Q: The target is an AB hydrolase-1 domain-containing protein from leotiomyceta: MGPKCWSRLSAELDRAGYSSVAPALPSSGSTPPTPDWSKDVETIHKTVSDLVQENDVVVVMHSFSGMTGGTSLEGLDKQTCLSKGLKGGVIRLVYIVAFLVPEGFQHSPQGTRDNMIGEMKTDLKANVIPVRPEDVKDMFYQDVDDETVAELRKDLRPQSFASFWSITNHAAWRYIPTTYVLCLEDKPLSTATTVAAARYLIETAKASGRHKIDNVIECGAGHSPFISKPQWTAETLISEARRHD

The starting binder is a nanobody: QVQLQESGGGLVQPGGSLRLSCAASGFTFSDDDMYWVRQAPEKGLEWVSTIFADGDDTYYKDSVKGRFTVSRDNAKNTLYLQMNSLKPEDAAQYYCAKRLIGEGEFVLIIAPAAYRGQGTQVTVSS

The predicted pose of the binder on its target:
Amino acid sequence: MGPKCWSRLSAELDRAGYSSVAPALPSSGSTPPTPDWSKDVETIHKTVSDLVQENDVVVVMHSFSGMTGGTSLEGLDKQTCLSKGLKGGVIRLVYIVAFLVPEGFQHSPQGTRDNMIGEMKTDLKANVIPVRPEDVKDMFYQDVDDETVAELRKDLRPQSFASFWSITNHAAWRYIPTTYVLCLEDKPLSTATTVAAARYLIETAKASGRHKIDNVIECGAGHSPFISKPQWTAETLISEARRHD
Amino acid sequence: QVQLQESGGGLVQPGGSLRLSCAASGFTFSDDDMYWVRQAPEKGLEWVSTIFADGDDTYYKDSVKGRFTVSRDNAKNTLYLQMNSLKPEDAAQYYCAKRLIGEGEFVLIIAPAAYRGQGTQVTVSS
């Protein structure tokens, strides 16, 4: 992915009166690559903690950040924030092709690339997922026009692979109203984010009786609807932000 | 360090006008989109207007469209909000804000604003 992947969606949100912040995550583009996701979790937690002092917020998680977003938001639900005297809180989570997983989840056992699908190249020795320019459309932008893909290809950032060895310790979807967006034209990069796996994990979470997953939306998009369908994505996010509870 | 200083608020009668200013420092003002937000007592922040870095594209909340005009002077690092035909519902603390999109992947946090000044009070009463 590239550093400006949210630009189209953010422009649509601005036109509807919503601001957005996309914090830079150390697992993407750091030199040397990060050894785990702990700095990502810290970054997300701090960014959201600062905002909820005065604001209700919606947290949108894409792909990898389903794990770190779920872990980083402990104590930031609206009810808990109000009990601490804050004016805001996290009022909704939106998962877009993201890992909806419980506590104790580890994507890949330490030192392995297990659960990565073959098109996802990995370099375990260098601790990176190197993204070749020729793979970018098939991996991330299946339904995005070639001109836009060519621009996005210019700013590719390798992701730390060791971040996939970290283990979740909090599942924010138990405490915060949650929407899942299933992207039906995605070519999955992990066995845990296929449409079938996402449906299974959602059903399993609901069967636990400890969840706030209240909407599942099917979208005829690839991996990145915020790029290929930015107006639809913005309208959907605004509609979900306005849902009761 | 980003610094934003709002001024120009005050007391005005319904139908009156005010011009707010925002002095900016600590960043390259001409590269950044800017916006105005407001907060009435016991309410959350509310977006009012956006102006893009080049000054040509402006956007307004429906309730202020036609009454408010946002502008910028990139040579003076200053943002303006001309408010005409003021109504009691416009009374609020007004903040200018540096638009912060970030260049991050994987997470987007949707909120009214980040990085704003101390604000300037607009009071509308007869």

How does it sit?

A: All structures and binding changes here are computed predictions, not observations. With each chain numbered sequentially, the binder's CDR3 dominates: residues 108 to 111 pair backbones with target strands at S19, V21, V58 and V60, amid hydrophobic packing. Binder Y35, W47, Y59 and R99 meet the target between D14 and S19.

Q: Binder I101 has no steady contact, while F106 rests against target L25, F64 and Q159. Suppose I101T and F106T are introduced. What happens to binding?

A: Probably little changes, so the start remains the incumbent, the best design so far. T101 stays free, and T106 loses the ring's packing but keeps backbone hydrogen bonds to target H62 and S65, which may matter more.

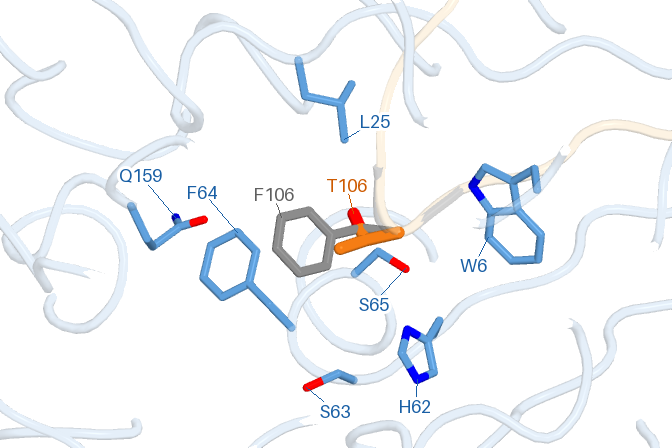
F106T near target L25, F64 and Q159, with the old side chain gray, the new orange and target residues blue. Throughout, dashed lines are the polar contacts of just the one model drawn; the description keeps to bonds found in a majority of the models.

Q: Binder P112 touches target S19 and N55. Up, down or flat after I101K and P112F?

A: Up, by prediction, and this mutant becomes the incumbent. K101 grazes target V21, F112 lies against G17, and binder Y35 switches its hydrogen bond from target S19 to D14. That resettling may help, though neither edit is isolated.

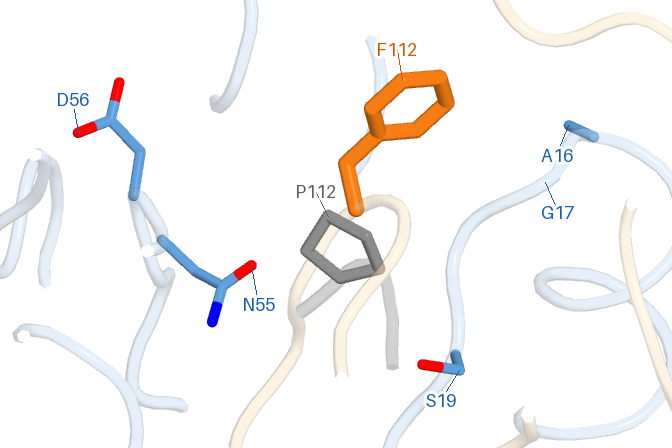
P112F near target G17, S19 and N55.

Q: Binder G104 bonds to the backbone of target P3 and A22; E105 contacts M1, G2 and S28. Does G104Q with E105Q enhance affinity?

A: No, predicted affinity falls sharply. The mutant cannot be placed reliably, so its contacts are unknown. Position 104 may lack room for a side chain.

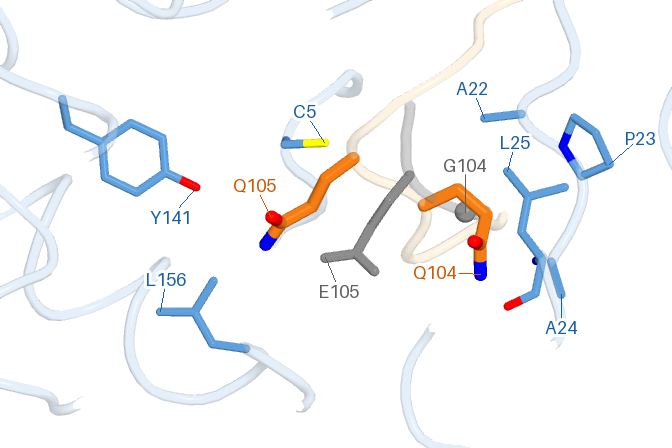
G104Q and E105Q near target C5, A22 and P23.

Q: Binder I109 nestles among target P23, T47, V48 and V57. What would E105D and I109V do?

A: Binding would probably stay level, leaving the incumbent in place. D105 still reaches target M1, G2 and S28, and V109 meets V48, L51 and V57. Both shorter residues seem to preserve enough of the original chemistry.

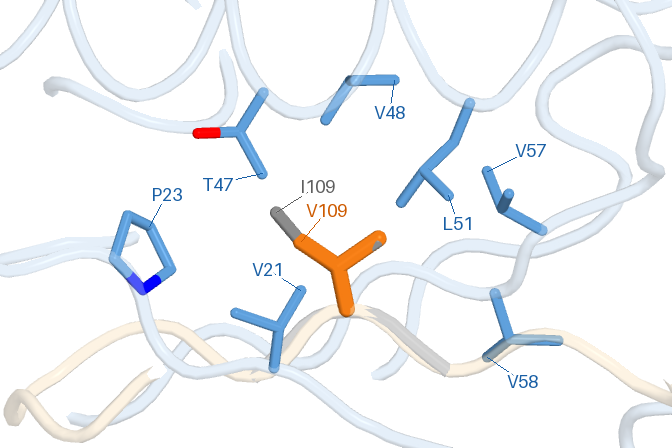
I109V near target V48, L51 and V57.

Q: Binder D33 sits close to target D14, which F52 just brushes. Which way does binding go after D33N and F52D?

A: Up, as modelled, and both edits carry forward. N33 hydrogen-bonds to target D14, while D52 has no lasting contact. Replacing repulsion between two acids with a hydrogen bond is the likeliest reason, though F52D may contribute.

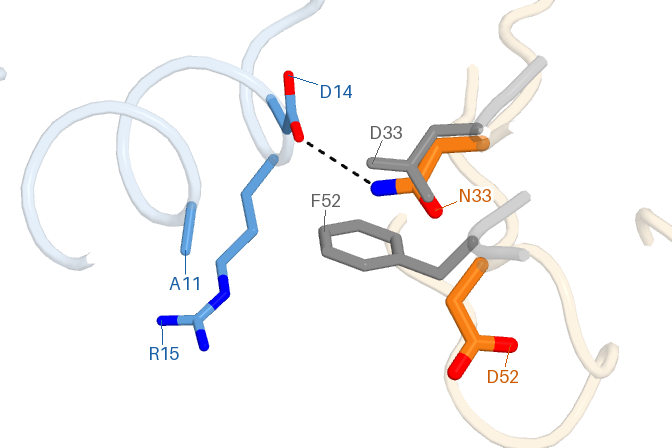
D33N and F52D near target D14 and R15.

Q: Binder G102 and G104 both bond to target A22's backbone. Do G102V and G104L improve on the incumbent?

A: No, expected affinity is greatly diminished, and no trustworthy placement emerges. Glycine allows tight turns and close backbone approach, which bulkier residues may prevent.

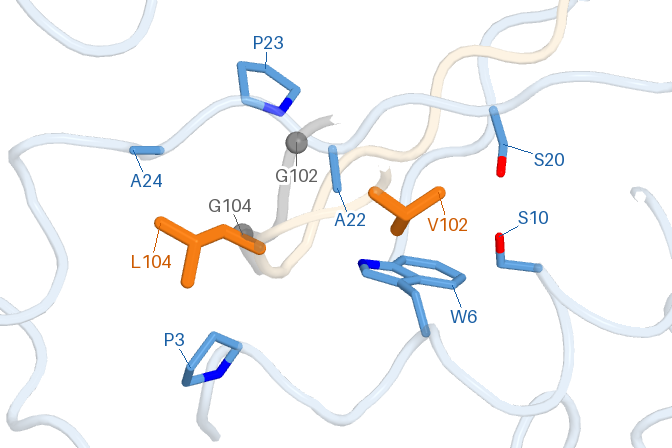
G102V and G104L near target P3, W6 and A22.

Q: Binder R99 forms a salt bridge with target D14. Suppose R99I comes with G102R, replacing that backbone-bonded glycine?

A: Binding would probably weaken greatly. I99 makes no steady contact, while R102 takes over the bridge and reaches target S10 and S20. Binder N33 and T50 lose their bonds to target D14, suggesting that the new arginine disrupts that patch.

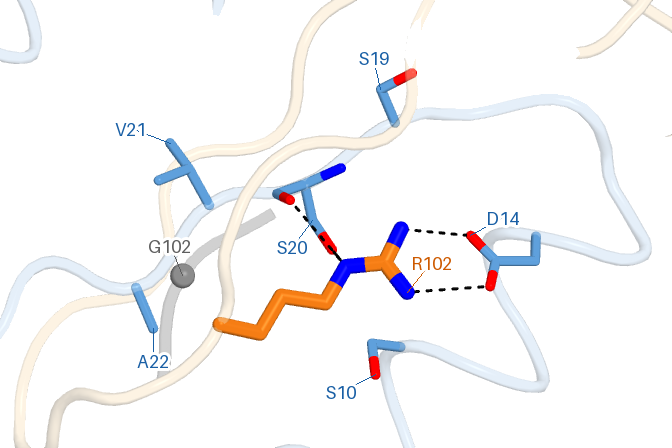
G102R near target S10, D14 and S20.

Q: Binder E103 touches target P3, K4 and A22, and F106 still meets L25, F64 and Q159. Up, down or flat after E103F and F106H?

A: Down, in the prediction. F103 loses target K4, and H106 trades its packing for a hydrogen bond to Q159. Removing an acid beside a lysine may be the greater cost, since the earlier T106 mutant tolerates losing that packing.

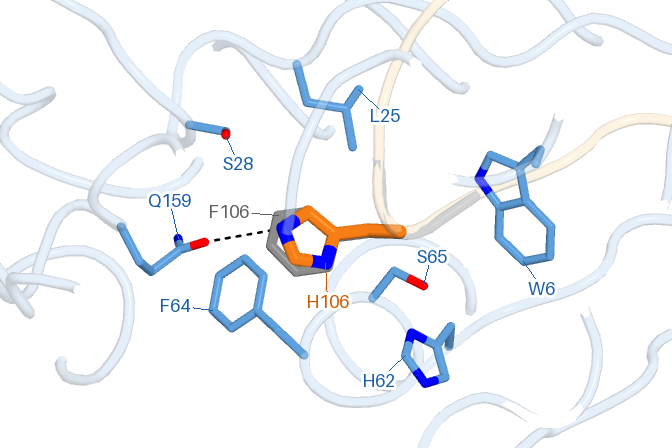
F106H near target L25, F64 and Q159.

Q: Binder R99 bridges to target D14, and F112 now covers G17 and Y18. Does R99G with F112L enhance affinity?

A: Yes, predicted affinity rises, making this the incumbent. G99 only skims target S19, and L112 keeps both contacts. The salt bridge appears dispensable, but the contacts do not explain the gain.

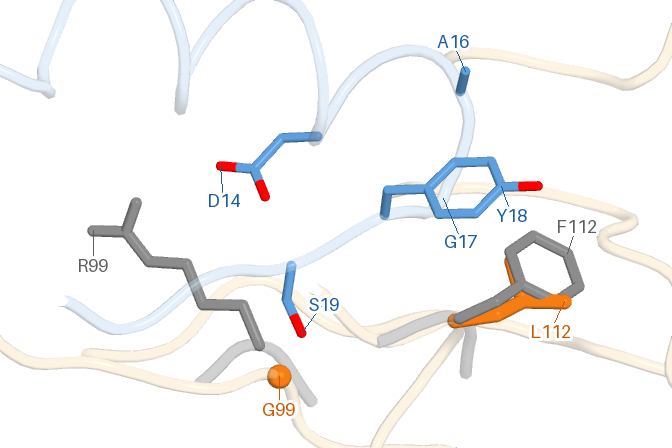
R99G and F112L near target D14, G17 and Y18.

Q: Binder G102 bonds to target A22, while I110 leans on L13 and Y18. What would G102V and I110L do?

A: They would likely weaken binding severely. V102 meets target W6, S20 and A22 but loses the backbone bond; L110 touches L13, V58, V60 and L237. Extra packing apparently cannot replace the glycine's fit, although I110L may share the blame.

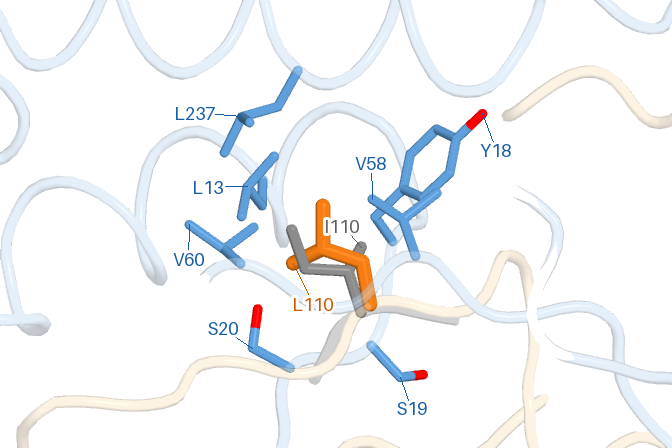
I110L near target L13, V58 and L237.

Q: Binder E103 lies against target P3 and K4, and A111 pairs backbones with S19. Where does binding go with E103K and A111M?

A: Far down, as computed. M111 adds packing with target L51, N55 and V57, but K103 loses K4, and binder G104 loses its bonds to target P3 and W6. Repulsion between the lysines may unsettle the loop.

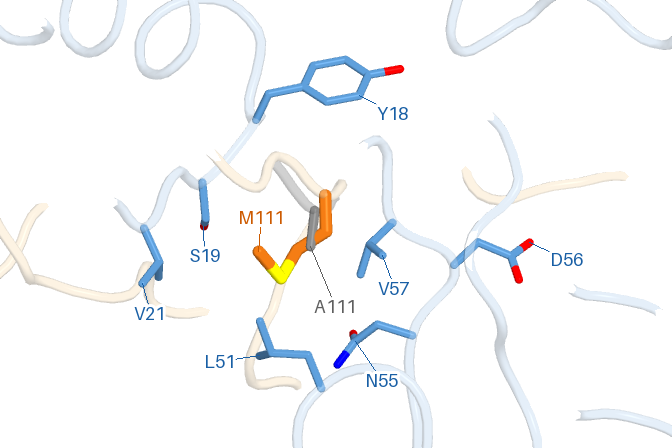
A111M near target L51, N55 and V57.

Q: Binder T50 hydrogen-bonds to target D14's backbone. Is affinity enhanced by T50R, plus E103W beside target P3 and K4?

A: No, it is predicted to drop steeply. R50 forms a salt bridge with target D14, and W103 retains both neighbours. However, binder W47, Y59 and G102 lose contacts with target A16, R15 and A22, respectively, perhaps through crowding.

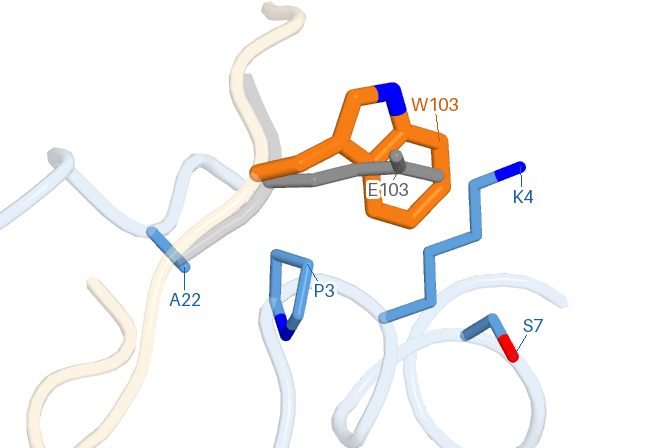
E103W near target P3, K4 and A22.

Q: Binder E105 holds target M1, G2 and S28, and V107 touches I44. Suppose the edits are E105D and V107I?

A: Binding would probably weaken. D105 lets go of target G2, while I107 adds P23, L25, V59 and M61. Since E105D is tolerated alongside I109V, the isoleucine may be overfilling its space, though the backgrounds differ.

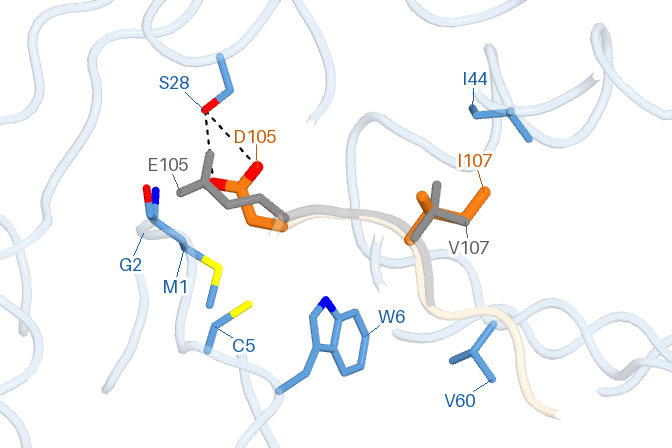
E105D and V107I near target M1, S28 and I44.

Q: Binder T50 bonds to target D14, and G104 to P3, A22 and W6. Up, down or flat after T50K and G104W?

A: Sharply down, by prediction, with no dependable pose to inspect. This fits a need for glycine at 104, though every replacement comes with a second edit.

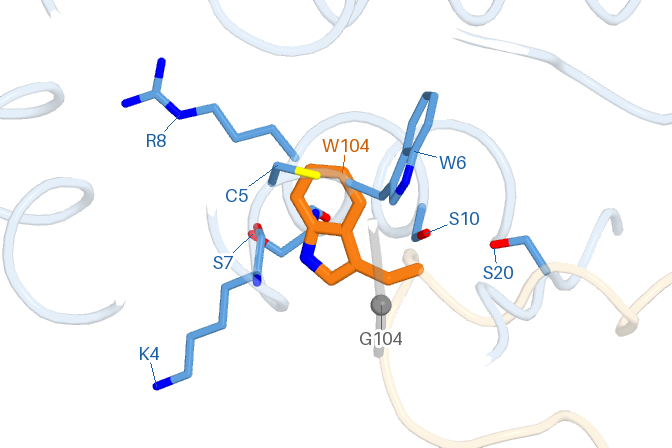
G104W laid onto the incumbent's pose, near target K4, W6 and S7.

Q: Binder G99 skims target S19, and E105 bonds to G2 and S28. Does G99R with E105D bind better than the incumbent?

A: No, modelled binding is much weaker. R99 regains the bridge to target D14, but D105 loses S28, and binder G104 loses target W6. Those bonds may matter, yet R99 and D105 coexist in an earlier neutral mutant, so the size of the drop is unexplained.

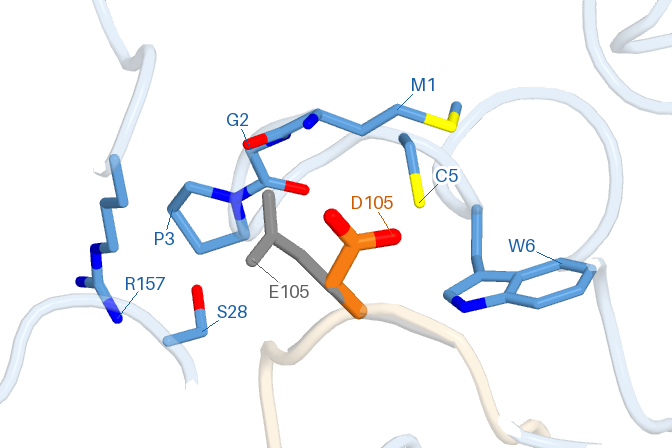
E105D near target M1, G2 and S28.

Q: Binder L108 contacts target W6, L9 and S20 through A22; I109 sits among P23, T47, V48 and V57. What if L108I and I109L swap them?

A: Binding would likely decline. Both keep their backbone bonds, but I108 loses target L9 and V21 while gaining packing against V60, and L109 exchanges V57 for V21, L51 and V59. Branching seems to matter even at equal size.

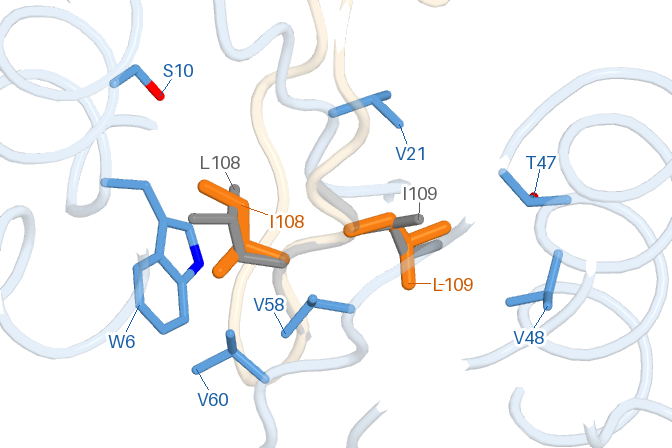
L108I and I109L near target W6, V21 and V60.

Q: Binder Y35 touches target D14 and G17, while E105 bonds to G2 and S28. Up, down or flat with Y35R and E105L?

A: Far down, as predicted. R35 bridges to target D14 and bonds to S19, but L105 merely rests on M1 and P3. Binder G102 and G104 also lose backbone bonds, suggesting a loosened loop.

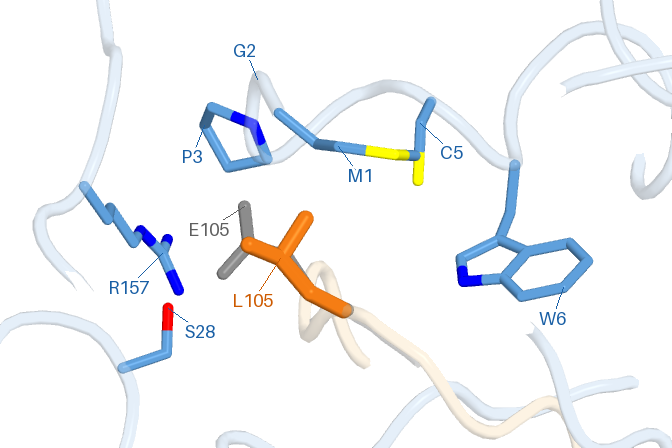
E105L near target M1, P3 and S28.

Q: Which design ranks highest overall?

A: The incumbent: QVQLQESGGGLVQPGGSLRLSCAASGFTFSDDNMYWVRQAPEKGLEWVSTIDADGDDTYYKDSVKGRFTVSRDNAKNTLYLQMNSLKPEDAAQYYCAKGLKGEGEFVLIIALAAYRGQGTQVTVSS

It carries D33N, F52D, R99G, I101K and P112L, and is predicted to bind far better than the start, with a confidently modelled interface.

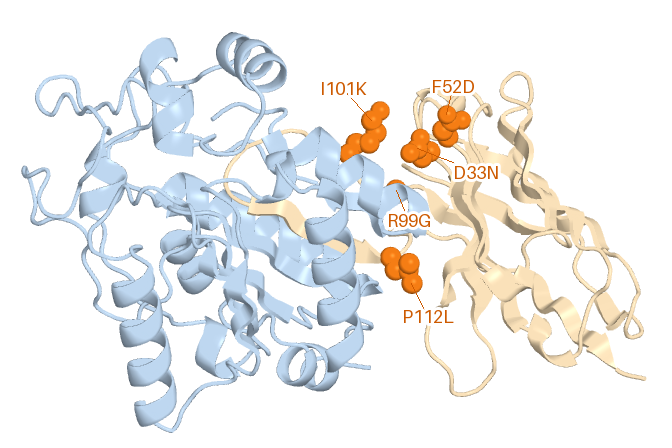
The final complex, with the target pale blue, the binder pale orange and side chains that differ from the start as orange spheres.

Q: What does this target want from a binder?

A: The predictions favor a CDR3 that pairs backbones with the target's strands and fits closely through hydrophobic V107, L108, I109 and I110, supported by L100 and L112. Threonine at 106 and valine at 109 appear tolerable. They also favor glycines at binder 102 and 104, glutamate at 103 beside target K4, and an acid at 105 reaching target G2 and S28. Around target D14, the preferred partners are neutral hydrogen bonders: binder N33, Y35 and T50.

Because the edits come in pairs, each preference is an inference. Still, the predictions argue against replacing those glycines, placing like charges together, or adding bulk and salt bridges at the expense of existing hydrogen bonds.